Researcher: The target is a glutaredoxin domain-containing protein from Chloroflexota.

Target sequence: MPNTEQPPADGVAIVYTHPTCGYCVLLKEDLSKDQIEYREIDVSKEPEKWSEVERLSGGDKITPVMVTATGEVEIGYKGIGCNYG

Starting minibinder: GSSSSSERKILRIQVRAARFLVKLKERMDENPDDEEAFEKVKEERDEIKEFLRRQAEENKDDPEIRKMVEEKLNQVDMMMEIKFKKRKGG

Structure prediction before any mutation:
Amino acid sequence: MPNTEQPPADGVAIVYTHPTCGYCVLLKEDLSKDQIEYREIDVSKEPEKWSEVERLSGGDKITPVMVTATGEVEIGYKGIGCNYG
Amino acid sequence: GSSSSSERKILRIQVRAARFLVKLKERMDENPDDEEAFEKVKEERDEIKEFLRRQAEENKDDPEIRKMVEEKLNQVDMMMEIKFKKRKGG
Repeated sequence: MPNTEQPPADGVAIVYTHPTCGYCVLLKEDLSKDQIEYREIDVSKEPEKWSEVERLSGGDKITPVMVTATGEVEIGYKGIGCNYG
Repeated sequence: GSSSSSERKILRIQVRAARFLVKLKERMDENPDDEEAFEKVKEERDEIKEFLRRQAEENKDDPEIRKMVEEKLNQVDMMMEIKFKKRKGG
């Protein structure tokens, strides 16, 4: 099975971000341009959420990580992200 | 300058470097075996390195910018090394 997850309960994509990561800015720009609704979780403000990022990414403290409205897990922005750990 | 001004400048440089690195990766993925594409990838690598070095020079009094530039230069080199080790075979 490719990287999939149970879809978010409200059908809104979830994006895990860090304020020092340029790829997070680029991802959010693309989502806004495409008018895709998402909920942002800033892991610098909610450090306990790193455990969820690690679970989704297969063990890496990496941002961005997105769970799409349909449950697809996307690690990084076009395959590139910032590693914190 | 204020620390808030320096933080905004650092993020702006990081975003621009991220755009260059994404473009570089897309070029590498599109044409993995083409010699002409390989030369274009090297040109794009040189462009981002020049941009990064210019940022360090223009901001030589800011040790956080100099450190971030060095980290990004290493990231560029690592990306090139990983991708083109397979192509060169040695």

Modeller: All structures and outcomes here come from prediction, not measurement, and real binding may differ.

Researcher: What does R19L/L21Q/M79Y do to the binder?

Modeller: It ranks lower than the starting sequence. In the binder's first helix, Leu19 still rests on target Leu26 but cannot keep arginine's salt bridge to target Glu29. Gln21 gains a hydrogen bond to target Tyr23, while Tyr79, in the third helix, loses a faint contact with target Ile80. The missing charge pair is a plausible cause, though no edit is isolated.

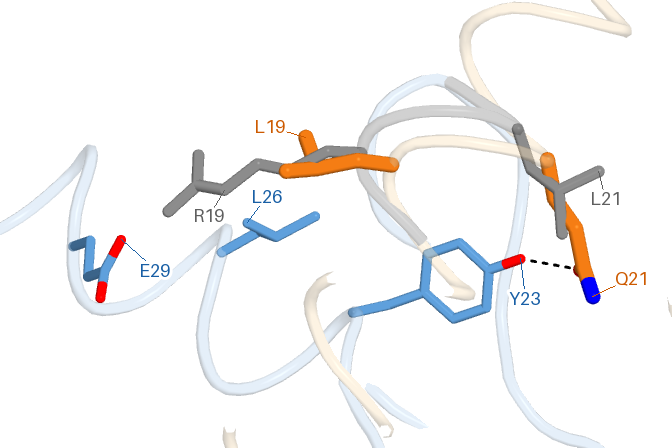
R19L and L21Q beside target Tyr23, Leu26 and Glu29, with old side chains gray, new ones orange and target residues blue. Throughout, dashed lines are the polar contacts of just the one model drawn; some don't hold up in repeat predictions, and the text doesn't count them.

Researcher: And R19W/K25Q/E26D, all in the first helix?

Modeller: That ranks far lower, and no reliable bound arrangement emerges. In the parent sequence, Lys25 lies against target Gly79 and Ile80, and Glu26 pairs with target Lys78. Both change while Arg19 loses its charge, so the blame cannot be divided.

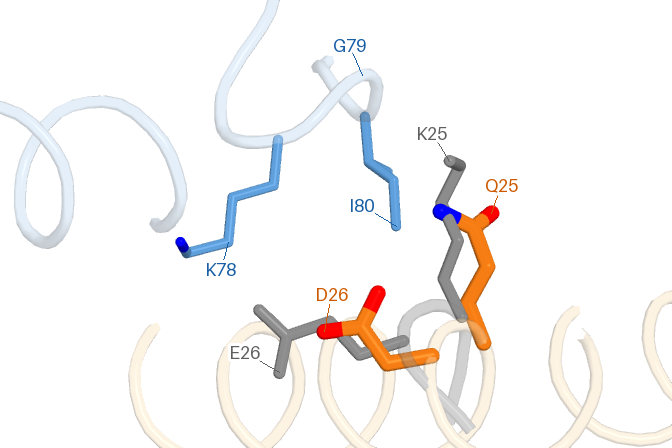
K25Q and E26D near target Lys78, Gly79 and Ile80.

Researcher: What about two tyrosines, R19Y/L21Y?

Modeller: They are predicted to impair binding severely, leaving the binder's placement uncertain. Tyr19 cannot form a salt bridge with target Glu29, and a ring may be too bulky where binder Leu21 only grazes target Tyr23 and Ile80.

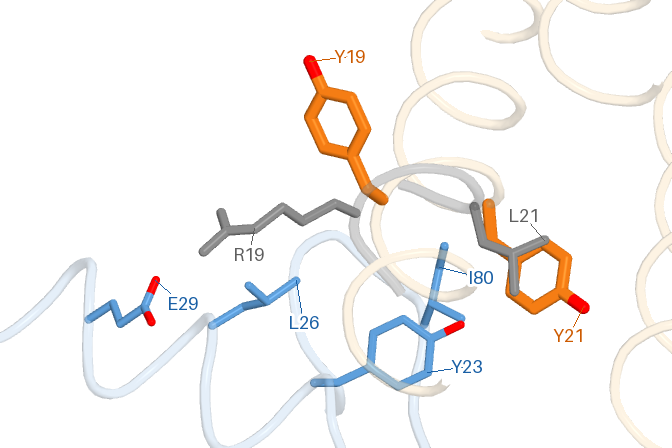
R19Y and L21Y overlaid on the parent pose, with target Tyr23, Leu26, Glu29 and Ile80.

Researcher: How does K25R/Q75F/M79E fare?

Modeller: It ranks about level, so the parent sequence stays. Arg25 keeps lysine's contact with target Ile80 and hydrogen-bonds to the backbone of target Gly79. Binder Leu11 and Val15 gain contacts with target Thr20 and Gly22, respectively, but Phe75 and Glu79 lose the third helix's light contacts around target Ile80. Gains and losses may cancel.

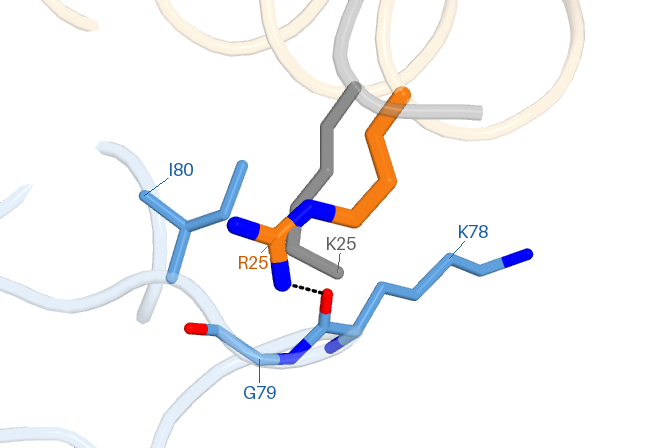
K25R beside target Lys78, Gly79 and Ile80.

Researcher: Suppose the first helix takes A18V/L21W.

Modeller: The design ranks much lower and has no dependable pose. Binder Ala18 sits against target Gly22 and Tyr23, with Leu21 roughly a helical turn away. Enlarging either could crowd that surface, but this pair cannot tell us which matters.

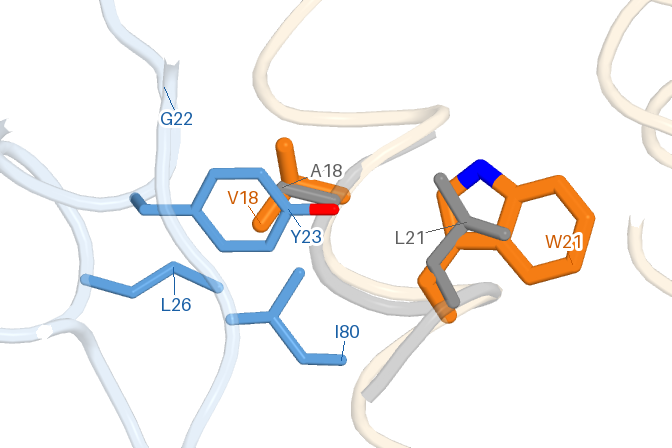
A18V and L21W with target Gly22, Tyr23, Leu26 and Ile80.

Researcher: What happens with E26D alone?

Modeller: Predicted binding is essentially unchanged, and the edit is not kept. Aspartate is one carbon shorter than glutamate but still makes the salt bridge to target Lys78. The earlier R19W/K25Q/E26D loss therefore probably involves the other two edits.

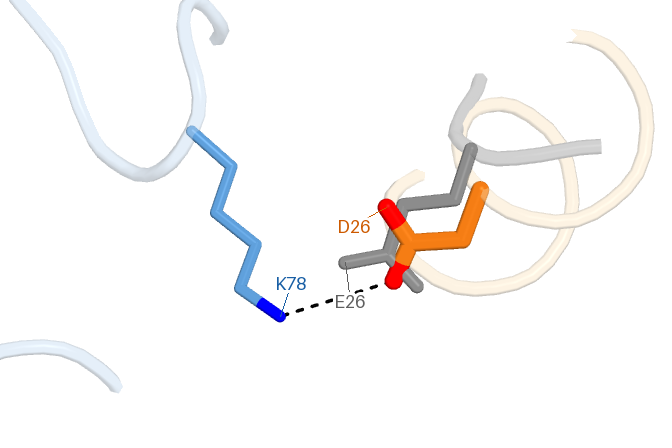
E26D beside target Lys78.

Researcher: And A18V by itself?

Modeller: It ties with the parent sequence, which is retained. Val18 keeps alanine's contacts with target Gly22 and Tyr23 and reaches target Leu26. Binder Gln14 also settles against target Cys21 and Gly22, hydrogen-bonding to the glycine backbone. Since valine is tolerated, Trp21 is the likely trouble in A18V/L21W.

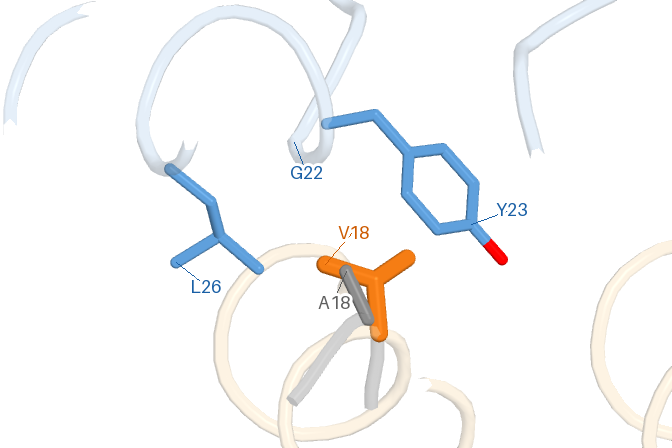
A18V against target Gly22, Tyr23 and Leu26.

Researcher: How about R19L/K25F?

Modeller: A large impairment of binding is predicted, with no trustworthy pose. Both edits replace flexible, positive side chains with hydrophobic ones. The bridge to target Glu29 becomes impossible, and phenylalanine may fit poorly along target Gly79 and Ile80. Leu19 still allowed a pose in the first design, so Phe25 may add to the damage.

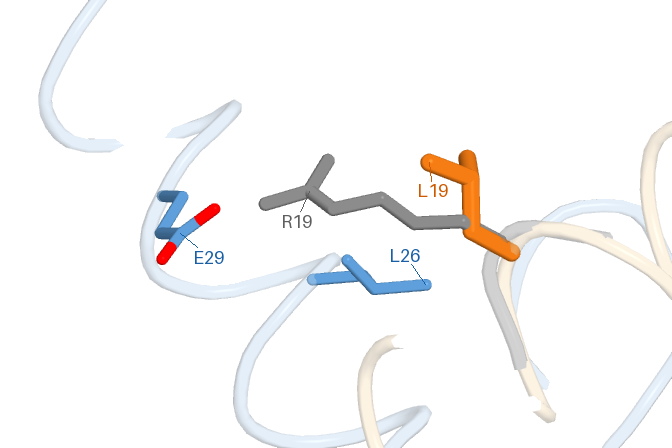
R19L near target Leu26 and Glu29.

Researcher: What is the outcome for R19L/L21F/E26Q?

Modeller: It ranks far below the parent sequence, and the complex is poorly defined. The binder gives up the charges that pair with target Glu29 and Lys78, and puts another ring at position 21. Any of these could contribute.

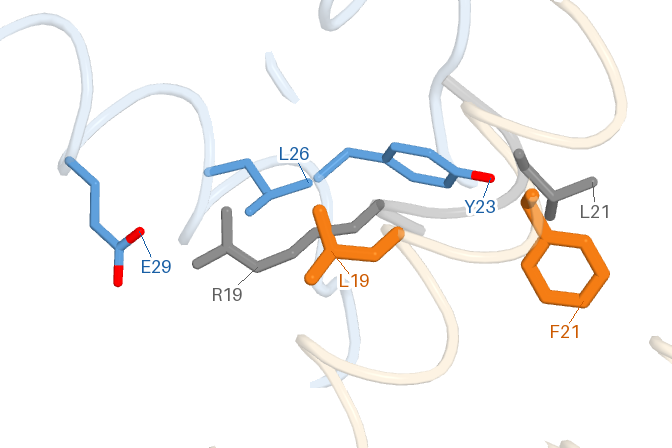
R19L and L21F with target Tyr23, Leu26 and Glu29.

Researcher: What does the single edit E26F do?

Modeller: It is predicted to impair binding sharply, and no convincing pose remains. Phenylalanine is bulky and cannot form a salt bridge with target Lys78. Because aspartate is tolerated, binder position 26 seems to favor negative charge, although size may also matter.

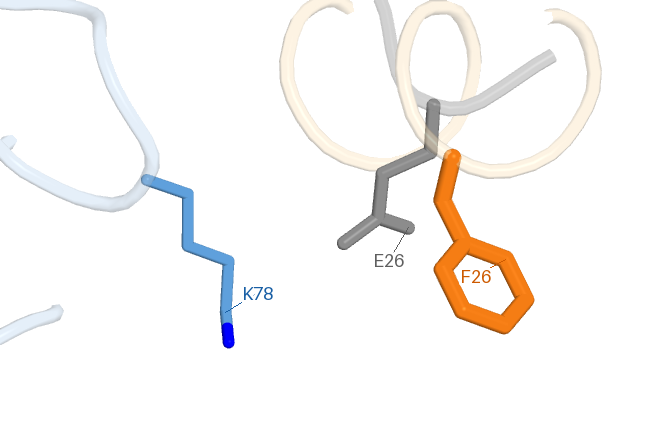
E26F beside target Lys78.

Researcher: Take L11Y/A18D/M79I.

Modeller: That ranks much lower, without a settled placement. Binder Leu11 only brushes target Pro19 and Val25, as binder Met79 does target Ile80. Ala18 is more closely engaged, and burying a charge against target Gly22 and Tyr23 could be costly. That makes Asp18 the leading suspect, though unproven.

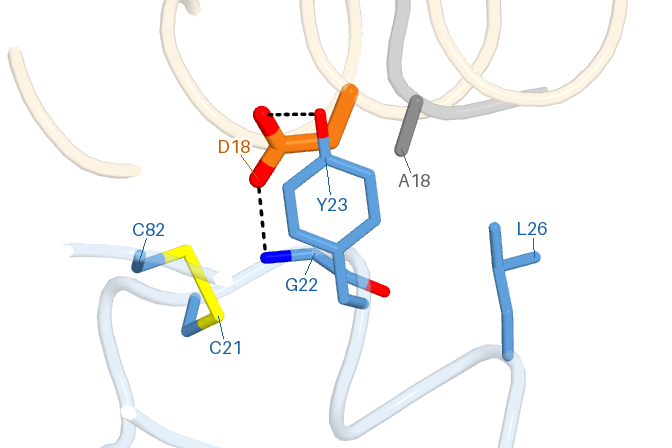
A18D among target Cys21, Gly22, Tyr23, Leu26 and Cys82.

Researcher: What about positive charges, with A18R/L21K?

Modeller: The ranking falls steeply, and the binder finds no reliable position. Two long, charged side chains replace nonpolar ones facing target Gly22, Tyr23 and Ile80. That patch probably offers little room and little compensation for shedding water.

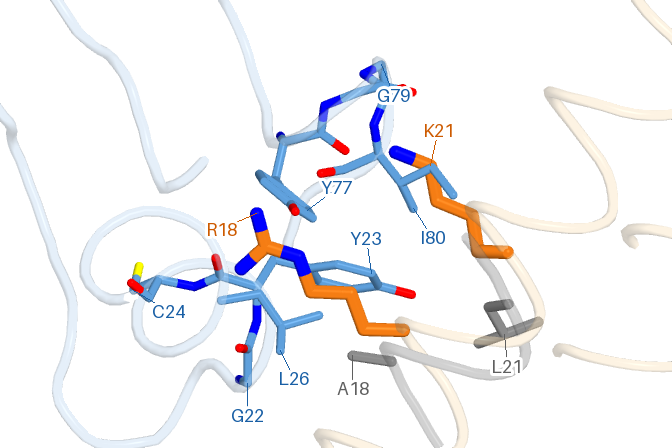
A18R and L21K overlaid on the parent pose, near target Gly22, Tyr23, Leu26 and Ile80.

Researcher: Does Q14V, in the first helix, change anything?

Modeller: The ranking hardly moves, so it is not carried forward. Binder Gln14 skims target Thr20 and Gly22, whereas valine packs against Gly22. This small nonpolar contact apparently adds little, and valine's side chain cannot hydrogen-bond.

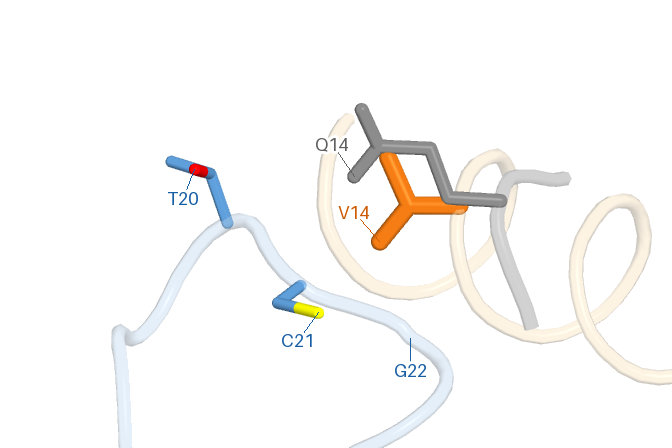
Q14V near target Thr20, Cys21 and Gly22.

Researcher: And L21D/E26Y?

Modeller: Binding is predicted to be greatly impaired, with the pose left uncertain. Tyr26 removes the charge that pairs with target Lys78, as phenylalanine did, which could be enough. Asp21 also brings a charge near target Tyr23 and Ile80, but its share is unknown.

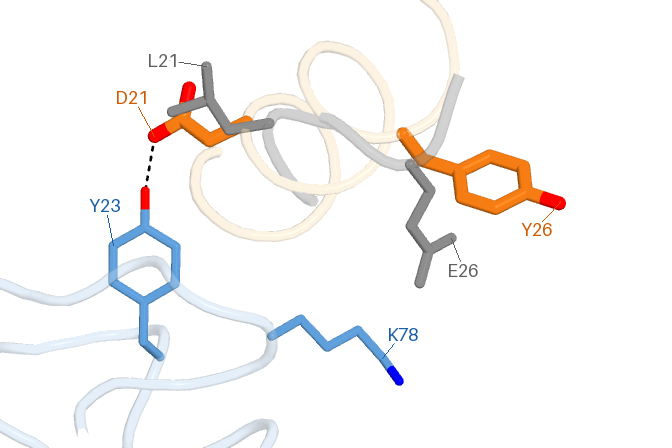
L21D and E26Y with target Tyr23 and Lys78.

Researcher: How does Q14E/E71D/Q75D compare?

Modeller: It ranks higher and becomes the parent sequence. Where glutamine made only glancing contact, Glu14 packs against target Cys21 and Gly22 and hydrogen-bonds to the Gly22 backbone. Exposed backbone NH groups at the start of a helix, as here, generally suit a carboxylate. In the third helix, position 71 stays clear of the target, and Asp75 loses glutamine's light contacts. Glu14 is the likeliest contributor, but it is not tested alone.

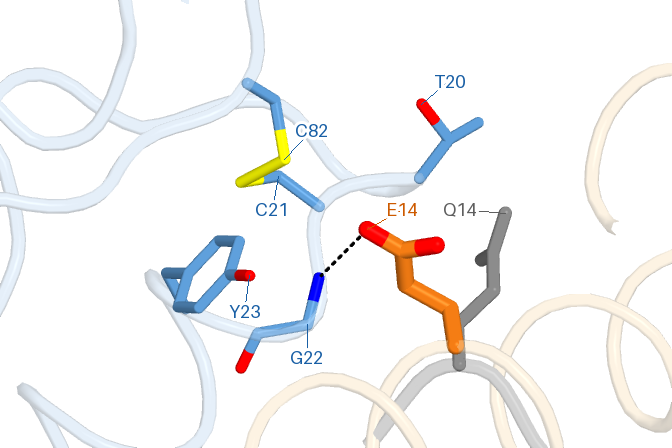
Q14E beside target Thr20, Cys21, Gly22, Tyr23 and Cys82.

Researcher: What about F51W, in the second helix?

Modeller: It ranks about the same as the new parent sequence and is left out. Neither ring makes lasting contact with the target, which fits the lack of effect.

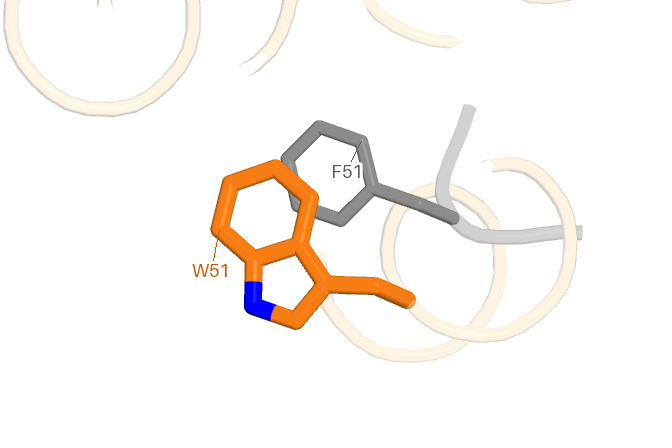
F51W, with no target residue close enough to show.

Researcher: What does L21I/M68H do?

Modeller: It is predicted to improve binding, and both edits are kept. Ile21, nonpolar and the same size as leucine, touches target Tyr23 and Ile80 just as lightly. In the third helix, His68 meets target Thr20, whereas methionine had no stable contact. Binder Glu14 also reaches that threonine, Ala18 gains target Leu26, and Lys72 gains target Tyr23. The binder may be seating more closely, though neither edit can take sole credit.

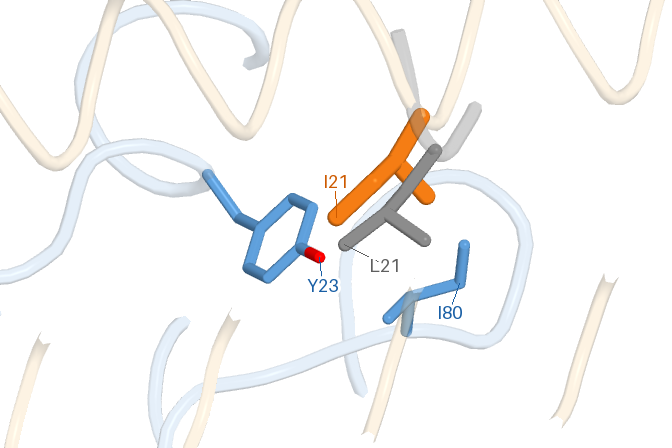
L21I near target Tyr23 and Ile80.

Researcher: And K72R, in the third helix?

Modeller: This ranks higher and joins the parent sequence. Arginine packs against target Tyr23 as lysine did, and binder Glu7 gains a contact with target Thr20. The flat guanidinium group may suit the aromatic ring better, although the contacts alone do not establish why the edit helps.

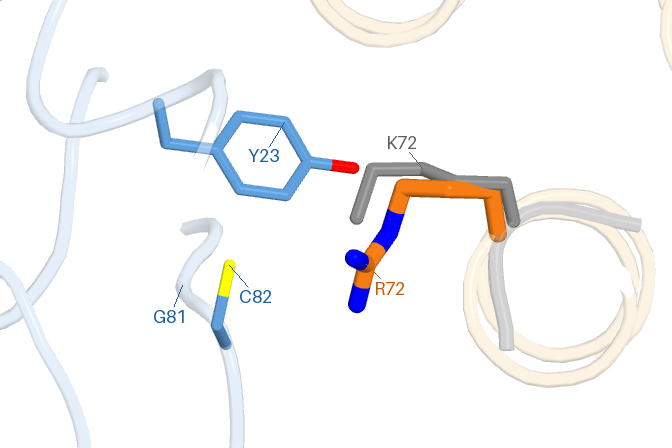
K72R beside target Tyr23, Gly81 and Cys82.

Researcher: How does I10Q/E14D/A18N fare?

Modeller: It ranks far lower, with no credible pose, and is discarded. In the parent sequence, Ile10 and Glu14 lie against target Thr20. Gln10 makes that contact more polar, Asp14 may be too short to reach the target's Gly22 backbone, and Asn18 puts an amide into alanine's snug site. Their effects cannot be separated.

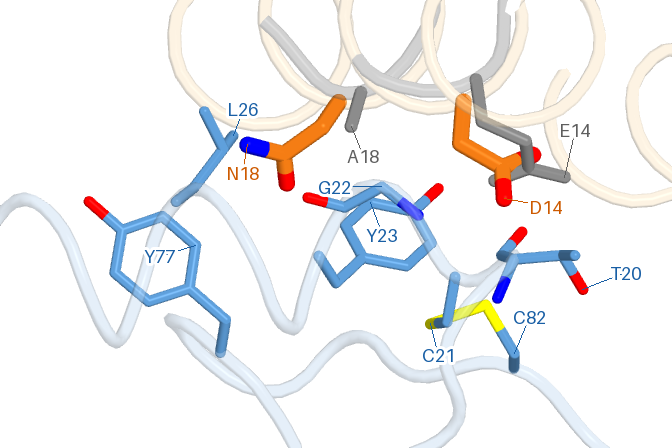
A18N and E14D overlaid on the parent pose, with target Thr20, Gly22, Tyr23 and Leu26.

Researcher: Which design is best overall?

Modeller: The one carrying Q14E/L21I/M68H/E71D/K72R/Q75D. It ranks far above the start, and its interface is predicted with confidence.

Final sequence: GSSSSSERKILRIEVRAARFIVKLKERMDENPDDEEAFEKVKEERDEIKEFLRRQAEENKDDPEIRKHVEDRLNDVDMMMEIKFKKRKGG

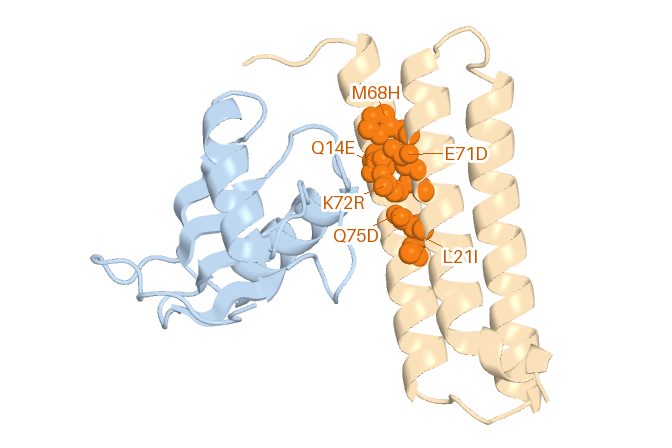
The final complex, with the target pale blue, the binder pale orange and side chains that differ from the start as orange spheres.

Researcher: What does this target want from a binder?

Modeller: The predictions favor a first helix with a compact, nonpolar center. Binder Ala18 fits against target Gly22, Tyr23 and Leu26, with valine tolerated in the starting sequence, and position 21 suits leucine or isoleucine. Binder Leu11 and Val15 cover target Val25, while Val22 meets target Tyr23, Tyr77 and Lys78.

Around that center, they favor Arg19 paired with target Glu29, an acid at position 26 paired with target Lys78, and lysine or arginine at position 25 along target Ile80. Binder Glu14 bonds to the target's Gly22 backbone and joins Glu7, Ile10, Leu11 and His68 around target Thr20. From the third helix, Arg72 packs against target Tyr23, and in this design Asp75 hydrogen-bonds to it.

The predictions argue against losing either salt bridge, placing rings at binder positions 21 or 26, and putting polar or charged groups at 18 or 21. Of these warnings, only the one about position 26 rests on an edit made alone.